Reading the interface between a minibinder and a deazaflavin-dependent oxidoreductase

The target is a deazaflavin-dependent oxidoreductase of the nitroreductase family, from Actinomycetes. Its binding site is made largely of loops, bordered by helices and a stretch of strand.

Target sequence, possibly one domain of the protein: MTQPDDYVPSLFPSVRDQVALYEATDGREGGTLEGRPVVILTHRGARSGKLRKTPVMRIELGPGYLVVASYGGAPNHPSWYHNLIANPLVLVRDGDTLRSMVAREAAGPEKAALWETADAAWPHFPEYRASTTREIPLLVLEPPG

Starting minibinder, 66 residues: QKSFKEIFLENLFPKYKDHIVAFLEKYGREILQLQDADDLKNFLGGMSDKAFNAFYAKLMEFIKKQ

Folding the sequences together gives this model.
Amino acid sequence: MTQPDDYVPSLFPSVRDQVALYEATDGREGGTLEGRPVVILTHRGARSGKLRKTPVMRIELGPGYLVVASYGGAPNHPSWYHNLIANPLVLVRDGDTLRSMVAREAAGPEKAALWETADAAWPHFPEYRASTTREIPLLVLEPPG
Amino acid sequence: QKSFKEIFLENLFPKYKDHIVAFLEKYGREILQLQDADDLKNFLGGMSDKAFNAFYAKLMEFIKKQ
Repeated sequence: MTQPDDYVPSLFPSVRDQVALYEATDGREGGTLEGRPVVILTHRGARSGKLRKTPVMRIELGPGYLVVASYGGAPNHPSWYHNLIANPLVLVRDGDTLRSMVAREAAGPEKAALWETADAAWPHFPEYRASTTREIPLLVLEPPG
Repeated sequence: QKSFKEIFLENLFPKYKDHIVAFLEKYGREILQLQDADDLKNFLGGMSDKAFNAFYAKLMEFIKKQ
């Protein structure tokens, strides 16, 4: 399997291997987490500039995706959140498709409405919100242009 | 005055990094979003001191059994 020259795989072998398997099989294998489909988010490190690949829950939103920086209810935002704020042009691999997307953070009434979409996709999100004082970010991935 | 968590992350993290990775591979639920050592430090640093001290105790138990 061919990877970009500046790609840095996950520190965790299970995550590294899932990404590799997903990409090798167009998502037919390695395509779930806790029984839910994932997509592979390719993003650039906010500080390092190096490429990272992160499985995130697959939540369709019109022509794009909703991604939830829940981090399982952890008290800090995940680094991919900061990467997307700093470098909003990302790639999304969804099965056999690979598309450029532009990330933006949802706020206000839009965020409130998007939580309904997120909760329908993964019913543990309310539990994650309850387990932390952190305001969990919601990001919308949209086609460029 | 630095907490034990802060002292650990500043001084001891490199010594225990591989043990922490092994521990979280076996027992962690949300490792998907942890990419590198900086992510891991950020994750641990976000814990309250009480939660970190409990994590540390479990990590030491895990290391003893290896």

On the target, Leu11, Phe12, Val15, Leu33 and Pro55 offer nonpolar surface, Tyr71 and Trp80 add aromatic rings, and Ser14, Glu34, Arg52, Thr54 and Ser79 supply polar partners. The binder meets them with two helices and the connecting loop. All structures and binding outcomes here are computational estimates, and none has been measured. Each mutant is made from and compared with the reference, the best design so far.

We begin with Leu32Ile, in the binder's loop, where leucine rests against target Val15, Leu33 and Pro55. The swap is expected to leave binding about as it is. Isoleucine reaches the same residues, which suggests that this patch accepts either branching pattern. The starting design remains the reference.

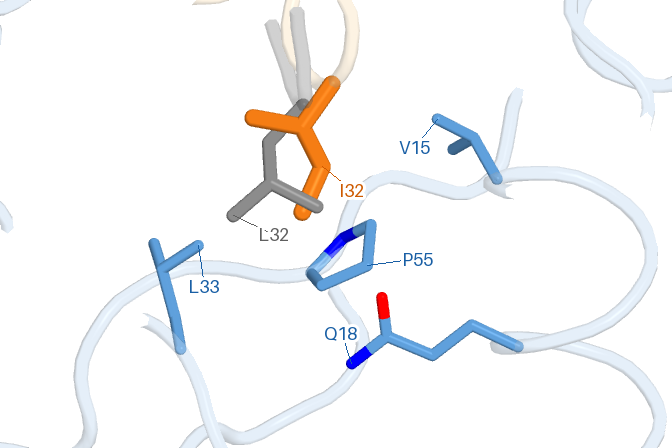
Leu32Ile beside target Val15, Leu33 and Pro55, with the old side chain gray, the new one orange and target residues blue. These views use one predicted model apiece and draw its polar contacts as dashes; the text counts only contacts that most of the models share.

Next comes Glu25Asp with Leu32Pro. Glu25, in the binder's first helix, lies against target Phe12, Pro13 and Ser14 and hydrogen-bonds to that serine's backbone and side chain, while Leu32 covers the patch just described. Relative to the reference, predicted binding improves. The shorter aspartate keeps the glutamate's contacts, and proline retains target Val15 and Leu33 but loses Pro55. A less flexible side chain or a stiffer loop may lower the cost of binding, though neither swap is isolated. Both are carried forward.

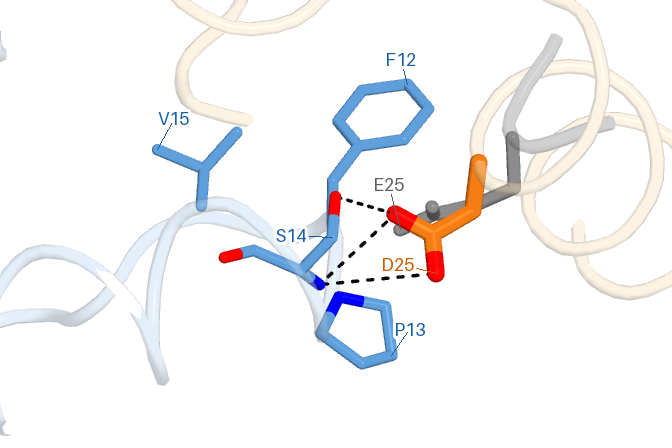
Glu25Asp with target Phe12, Pro13, Ser14 and Val15.

Leu34Arg and Asp36Leu both alter the binder's loop. Leu34 contacts target Phe12 and Tyr71 and makes a backbone hydrogen bond to Ser10, while Asp36 forms a salt bridge with target Arg52. In the prediction, this mutant behaves as a severely compromised binder. It has no reliable placement, so new contacts cannot be read. Putting a charge on nonpolar surface while removing a salt bridge is a plausible cause.

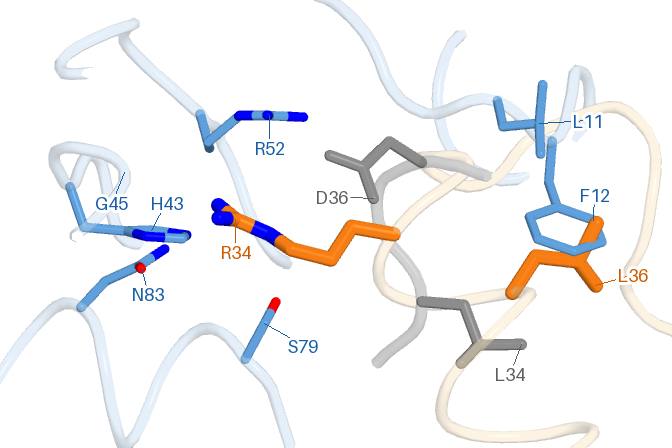
Leu34Arg and Asp36Leu, overlaid on the reference pose, near target Leu11, Phe12 and Arg52.

Asp36Tyr with Asp39Ser replaces the partner of target Arg52 and a second-helix aspartate that hydrogen-bonds to target Ser79. Against the reference, the computed advantage goes to the reference by a wide margin. The model cannot settle on a bound arrangement, perhaps because one or both carboxylates help orient the binder.

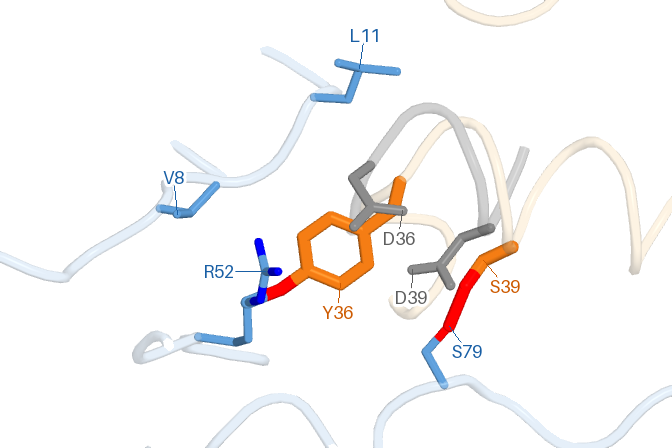
Asp36Tyr and Asp39Ser with target Leu11, Arg52 and Ser79.

Asp25Ser with Asp39Lys changes an aspartate in each binder helix, hydrogen-bonded to target Ser14 and Ser79 respectively. The model says the pair greatly weakens the interface. The binder's position becomes uncertain. Serine may be too short to replace the first aspartate, and lysine cannot accept hydrogen bonds as the second can.

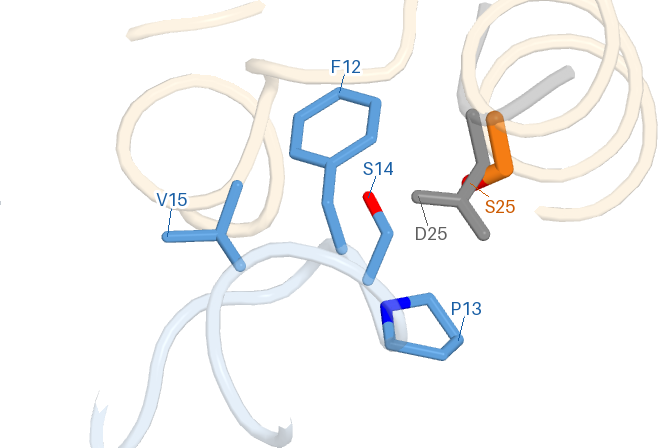
Asp25Ser, overlaid on the reference pose, beside target Phe12, Pro13 and Ser14.

Consider Gln33Pro with Asn42Asp. The binder's Gln33 lies against target Tyr71 and Trp80 and hydrogen-bonds to the latter, while Asn42, in the second helix, bonds through its backbone to target Asn76. These swaps are expected to weaken binding sharply. No trustworthy complex emerges. Proline lacks glutamine's amide and may distort the loop, but the added charge could also matter.

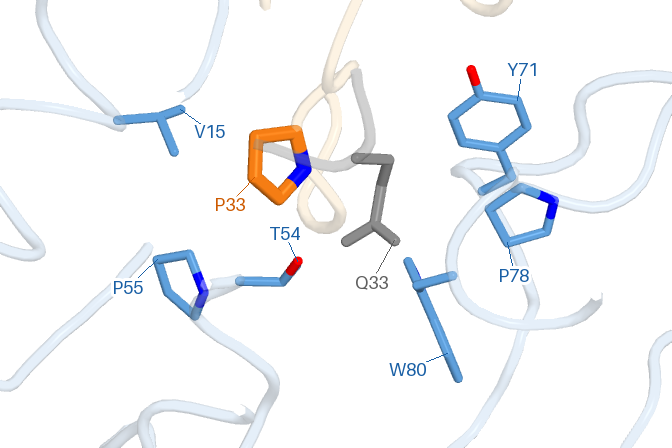
Gln33Pro among target Tyr71, Pro78 and Trp80.

Val21Met with Gly46Leu enlarges a residue in each binder helix. Val21 sits against target Leu11 and Phe12, and Gly46 only grazes target Pro75 and Asn76. Relative to the reference, predicted binding deteriorates greatly. Crowding at either position is possible, although there is no dependable structure to confirm it.

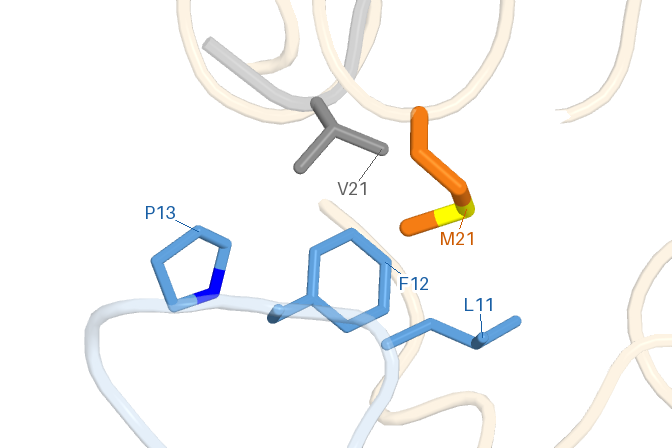
Val21Met with target Leu11, Phe12 and Pro13.

Pro32Trp with Leu34Met returns us to the binder's loop, where proline touches target Val15 and Leu33, and leucine engages target Ser10, Phe12 and Tyr71. As modelled, this mutant behaves as a much improved binder. Tryptophan spans target Val15, Leu33 and Pro55, while methionine keeps only Phe12. Elsewhere, binder Leu40 gains target Leu11, and binder Phe43 leaves target Tyr71. The broad indole ring probably covers the nonpolar patch more fully, but this comparison cannot divide the credit. Both swaps enter the reference.

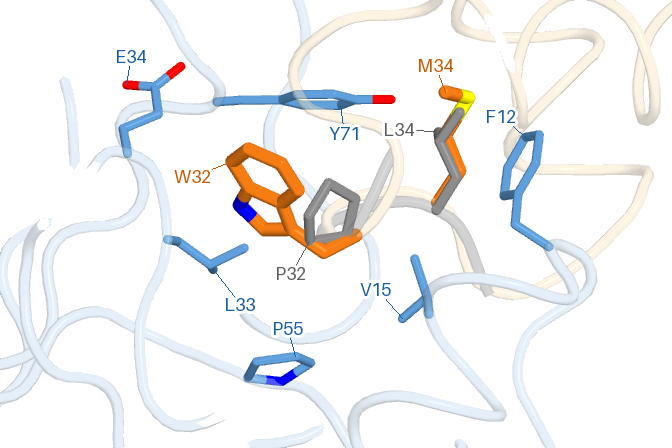
Pro32Trp and Leu34Met with target Phe12, Val15, Leu33, Pro55 and Tyr71.

Now take Glu30Arg with Leu40Pro. Glu30, in the binder's loop, touches target Gly72 and sits near the like charge of target Glu34. Leu40, in the second helix, contacts target Leu11. In the computed comparison, the reference holds a large advantage. Arginine only brushes target Glu34, and proline meets target Leu11 and Phe12. The binder shifts, pulling its Ile31 off target Phe12 and Val15 and its Trp32 off target Pro55. Proline may disturb the helix enough to mask any benefit from reversing the charge.

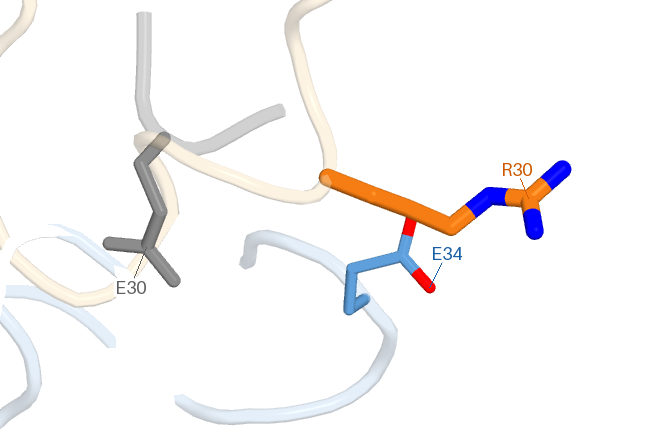
Glu30Arg near target Glu34, with the earlier binder overlaid on the new pose.

Glu30Gln alone puts a neutral amide in place of that same acid near target Glu34 and Gly72. The model says this strengthens the interface. Glutamine contacts target Tyr71 and Gly72 and hydrogen-bonds to the Gly72 backbone, while binder Phe43 regains target Tyr71. The likely lesson is that an amide can remove repulsion and supply a hydrogen-bond donor with little change in size. This mutant becomes the reference.

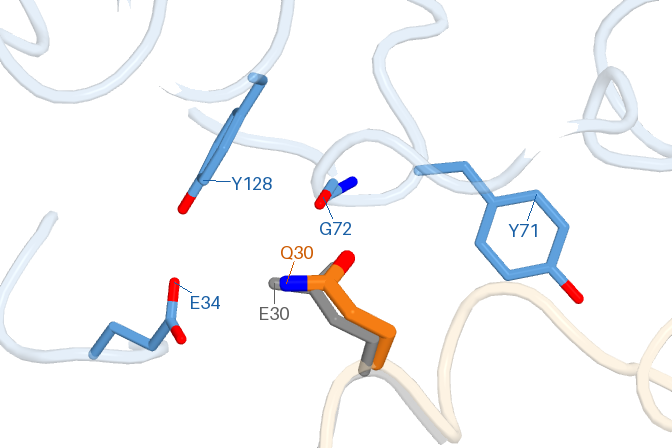
Glu30Gln with target Glu34, Tyr71, Gly72 and Tyr128.

Ile31Pro with Trp32Ala alters neighbours in the binder's loop. Isoleucine lies on target Phe12 and Val15, and tryptophan now covers target Val15, Leu33, Glu34 and Pro55. The pair is expected to weaken binding. Proline keeps the isoleucine's partners, but alanine reaches only target Val15 and Pro55, and binder Gln30 trades its hydrogen bond to target Gly72 for one to Glu34. Reduced coverage and an altered loop shape may both contribute.

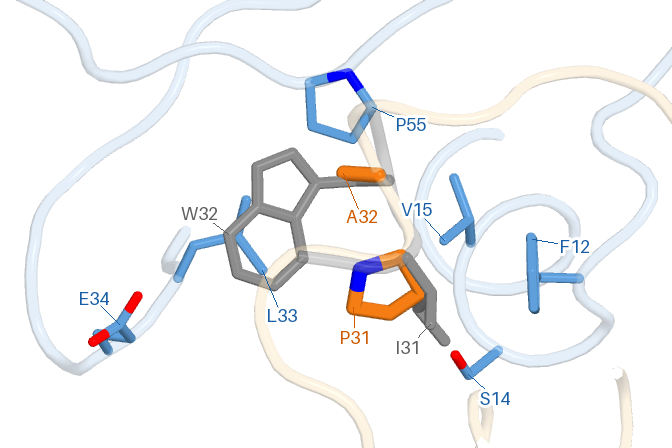
Ile31Pro and Trp32Ala with target Phe12, Val15, Leu33 and Pro55.

Met34Leu restores the binder's original residue where methionine touches target Phe12. Relative to the reference, predicted binding deteriorates. Yet leucine keeps Phe12 and adds target Tyr71, and binder Gln30 gains a hydrogen bond to target Tyr128. The contacts do not explain the result, but this single swap shows that the model prefers methionine in this setting.

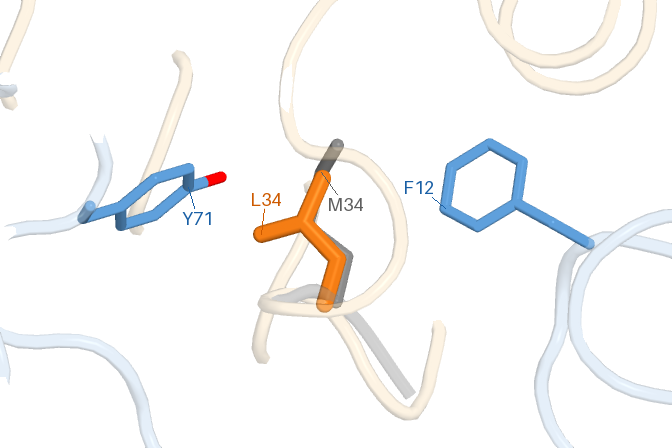
Met34Leu with target Phe12 and Tyr71.

Asp25Glu with Ile31Pro lengthens the binder's partner for target Ser14 and replaces the isoleucine on target Phe12 and Val15. The mutant is modelled as a much poorer binder. Glutamate preserves the aspartate's contacts, whereas proline loses Val15, and binder Gln30, Trp32 and Gln33 lose target Tyr71, Glu34 and Pro78 respectively. This suggests a change spreading along the loop, though either swap could contribute.

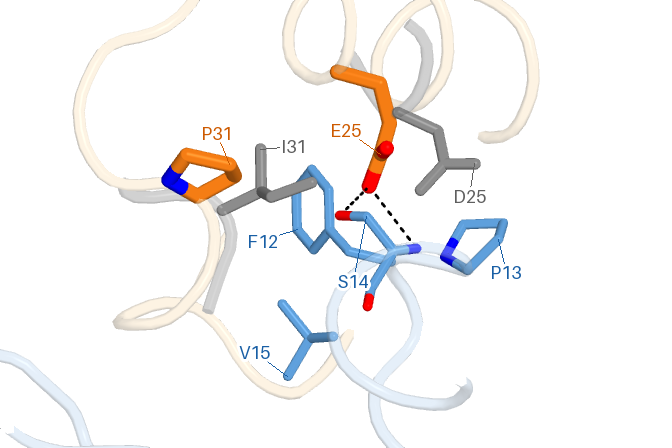
Asp25Glu and Ile31Pro with target Phe12, Pro13, Ser14 and Val15.

Trp32Ile with Gln35Met changes the binder's large aromatic residue on the nonpolar patch and a loop glutamine. Gln35 touches target Arg52, hydrogen-bonds to Thr54, and pairs backbone to backbone with target Leu11. Between mutant and reference, the predicted advantage lies heavily with the reference. Isoleucine retains only target Val15, methionine merely skims target Ser10, and binder Gln30 leaves target Tyr71 and Gly72. Losing both bulk and a polar anchor probably loosens the loop.

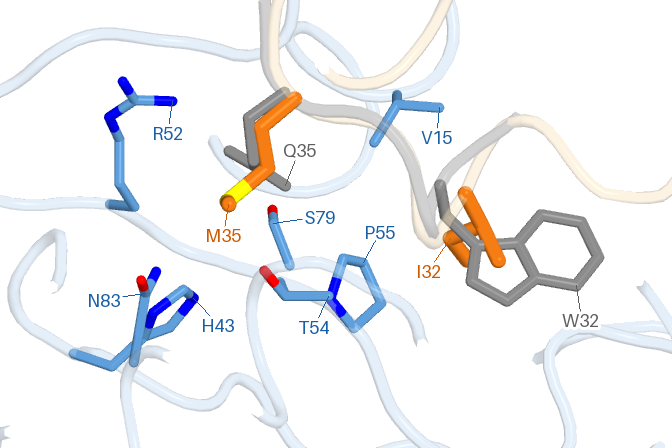
Trp32Ile and Gln35Met with target Val15, Arg52, Thr54 and Pro55.

Gln33Met comes paired with Met34Leu. In the reference, binder Gln33 contacts target Tyr71 and Pro78 and hydrogen-bonds to Trp80, while binder Met34 touches target Phe12. The model says these swaps substantially weaken the interface. The new methionine touches all the glutamine's partners but lacks the hydrogen bond, and leucine meets target Phe12 and Tyr71. Since Met34Leu alone costs less, the missing bond may explain the extra loss.

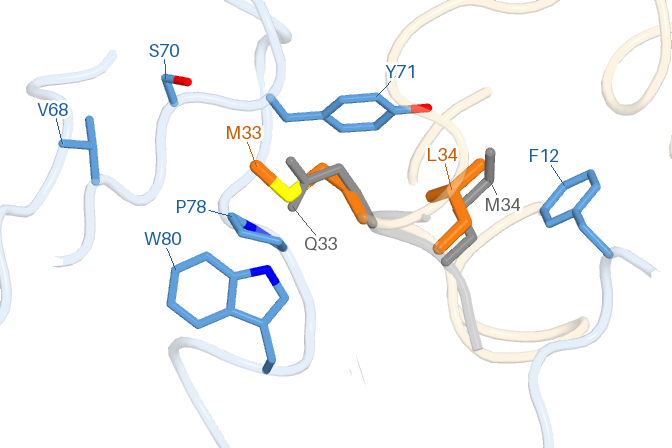
Gln33Met and Met34Leu with target Phe12, Tyr71, Pro78 and Trp80.

Asp25Glu with Trp32Leu revisits the binder residues facing target Ser14 and the patch around target Val15. The pair is expected to weaken binding greatly. Glutamate again keeps the hydrogen bonds, and leucine contacts target Val15, Leu33 and Pro55 but not Glu34. Binder Gln30 also loses target Gly72, so tryptophan's bulk may help position nearby loop residues, although its effect is not isolated.

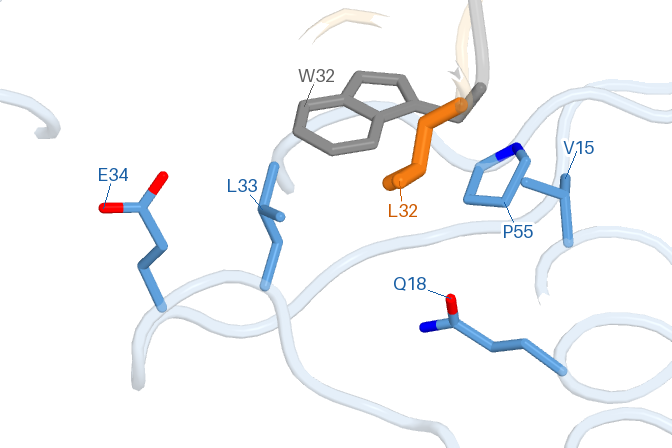
Trp32Leu with target Val15, Leu33, Glu34 and Pro55.

Val21Trp changes only the first-helix valine that rests on target Leu11 and Phe12. Relative to the reference, computed binding falls steeply. The binder cannot be placed with confidence. Together with the mutant containing Val21Met, this suggests there is little room for a larger side chain here.

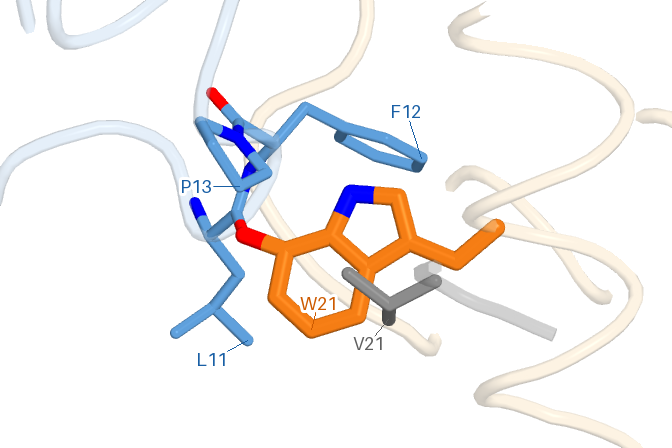
Val21Trp with target Leu11, Phe12 and Pro13.

Ile31Pro with Phe43Tyr replaces the loop isoleucine on target Phe12 and Val15 and adds a hydroxyl to the second-helix ring touching target Tyr71. In the model, this mutant behaves as a far weaker binder. Both new residues keep those partners. Binder Asp38 gains a salt bridge to target Arg47, while binder Gln30 and Leu40 lose packing against target Gly72 and Leu11 respectively. These modest changes do not readily explain so large a drop.

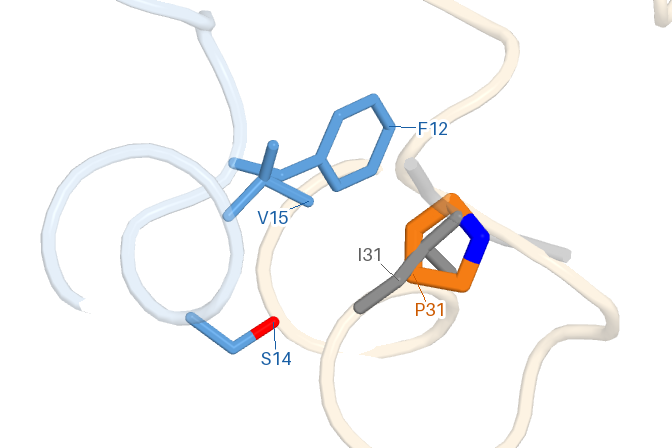
Ile31Pro with target Phe12, Ser14 and Val15.

Gln35Phe with Phe43Gln puts a ring where the binder engages target Leu11, Arg52 and Thr54, and an amide where it meets target Tyr71. The predicted comparison strongly favors the reference. No credible bound arrangement is found. Each swap plausibly mismatches its surroundings, one removing a hydrogen-bonding group and the other an aromatic contact.

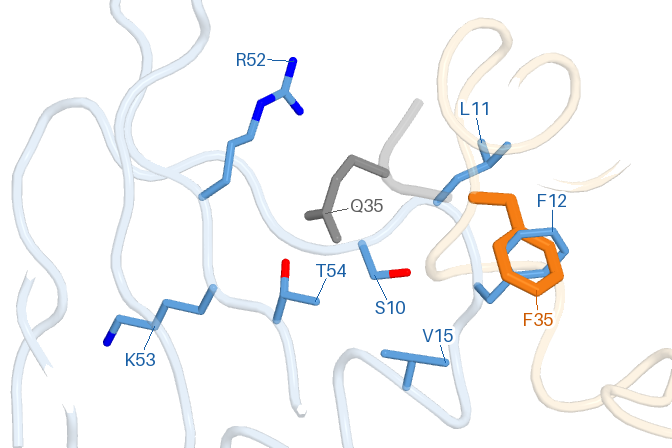
Gln35Phe, overlaid on the reference pose, near target Leu11, Arg52 and Thr54.

The best design overall is the reference established by Glu30Gln. It differs from the start by Glu25Asp, Glu30Gln, Leu32Trp and Leu34Met, and its predicted binding is far better, with a confidently modelled interface.

Its sequence: QKSFKEIFLENLFPKYKDHIVAFLDKYGRQIWQMQDADDLKNFLGGMSDKAFNAFYAKLMEFIKKQ

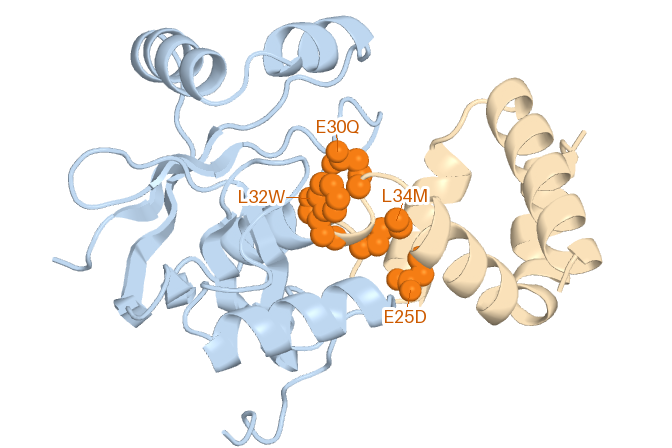
The whole final complex, with the target pale blue, the binder pale orange and side chains that differ from the start as orange spheres.

For this target, the predictions favor a binder loop that combines nonpolar coverage with well-placed amides. Binder Ile31 and Met34 cover target Phe12, and a broad Trp32 covers target Val15, Leu33 and Pro55. Glutamines at binder positions 30, 33 and 35 hydrogen-bond to target Gly72, Trp80 and Thr54 respectively. Around them, the favored design has aspartates at 25, 36 and 39 for target Ser14, Arg52 and Ser79, and Arg29 paired with target Glu34. Its helices add a compact Val21, along with Leu24 and Leu40, on the surface formed by target Leu11 and Phe12, and an aromatic Phe43 against target Tyr71.

Single swaps argue, within the predictions, against a very bulky residue at binder position 21, an acid at 30 and leucine in place of methionine at 34. Paired swaps add less certain warnings against shrinking Trp32, removing the polar anchors, or placing proline at 31, 33 or 40.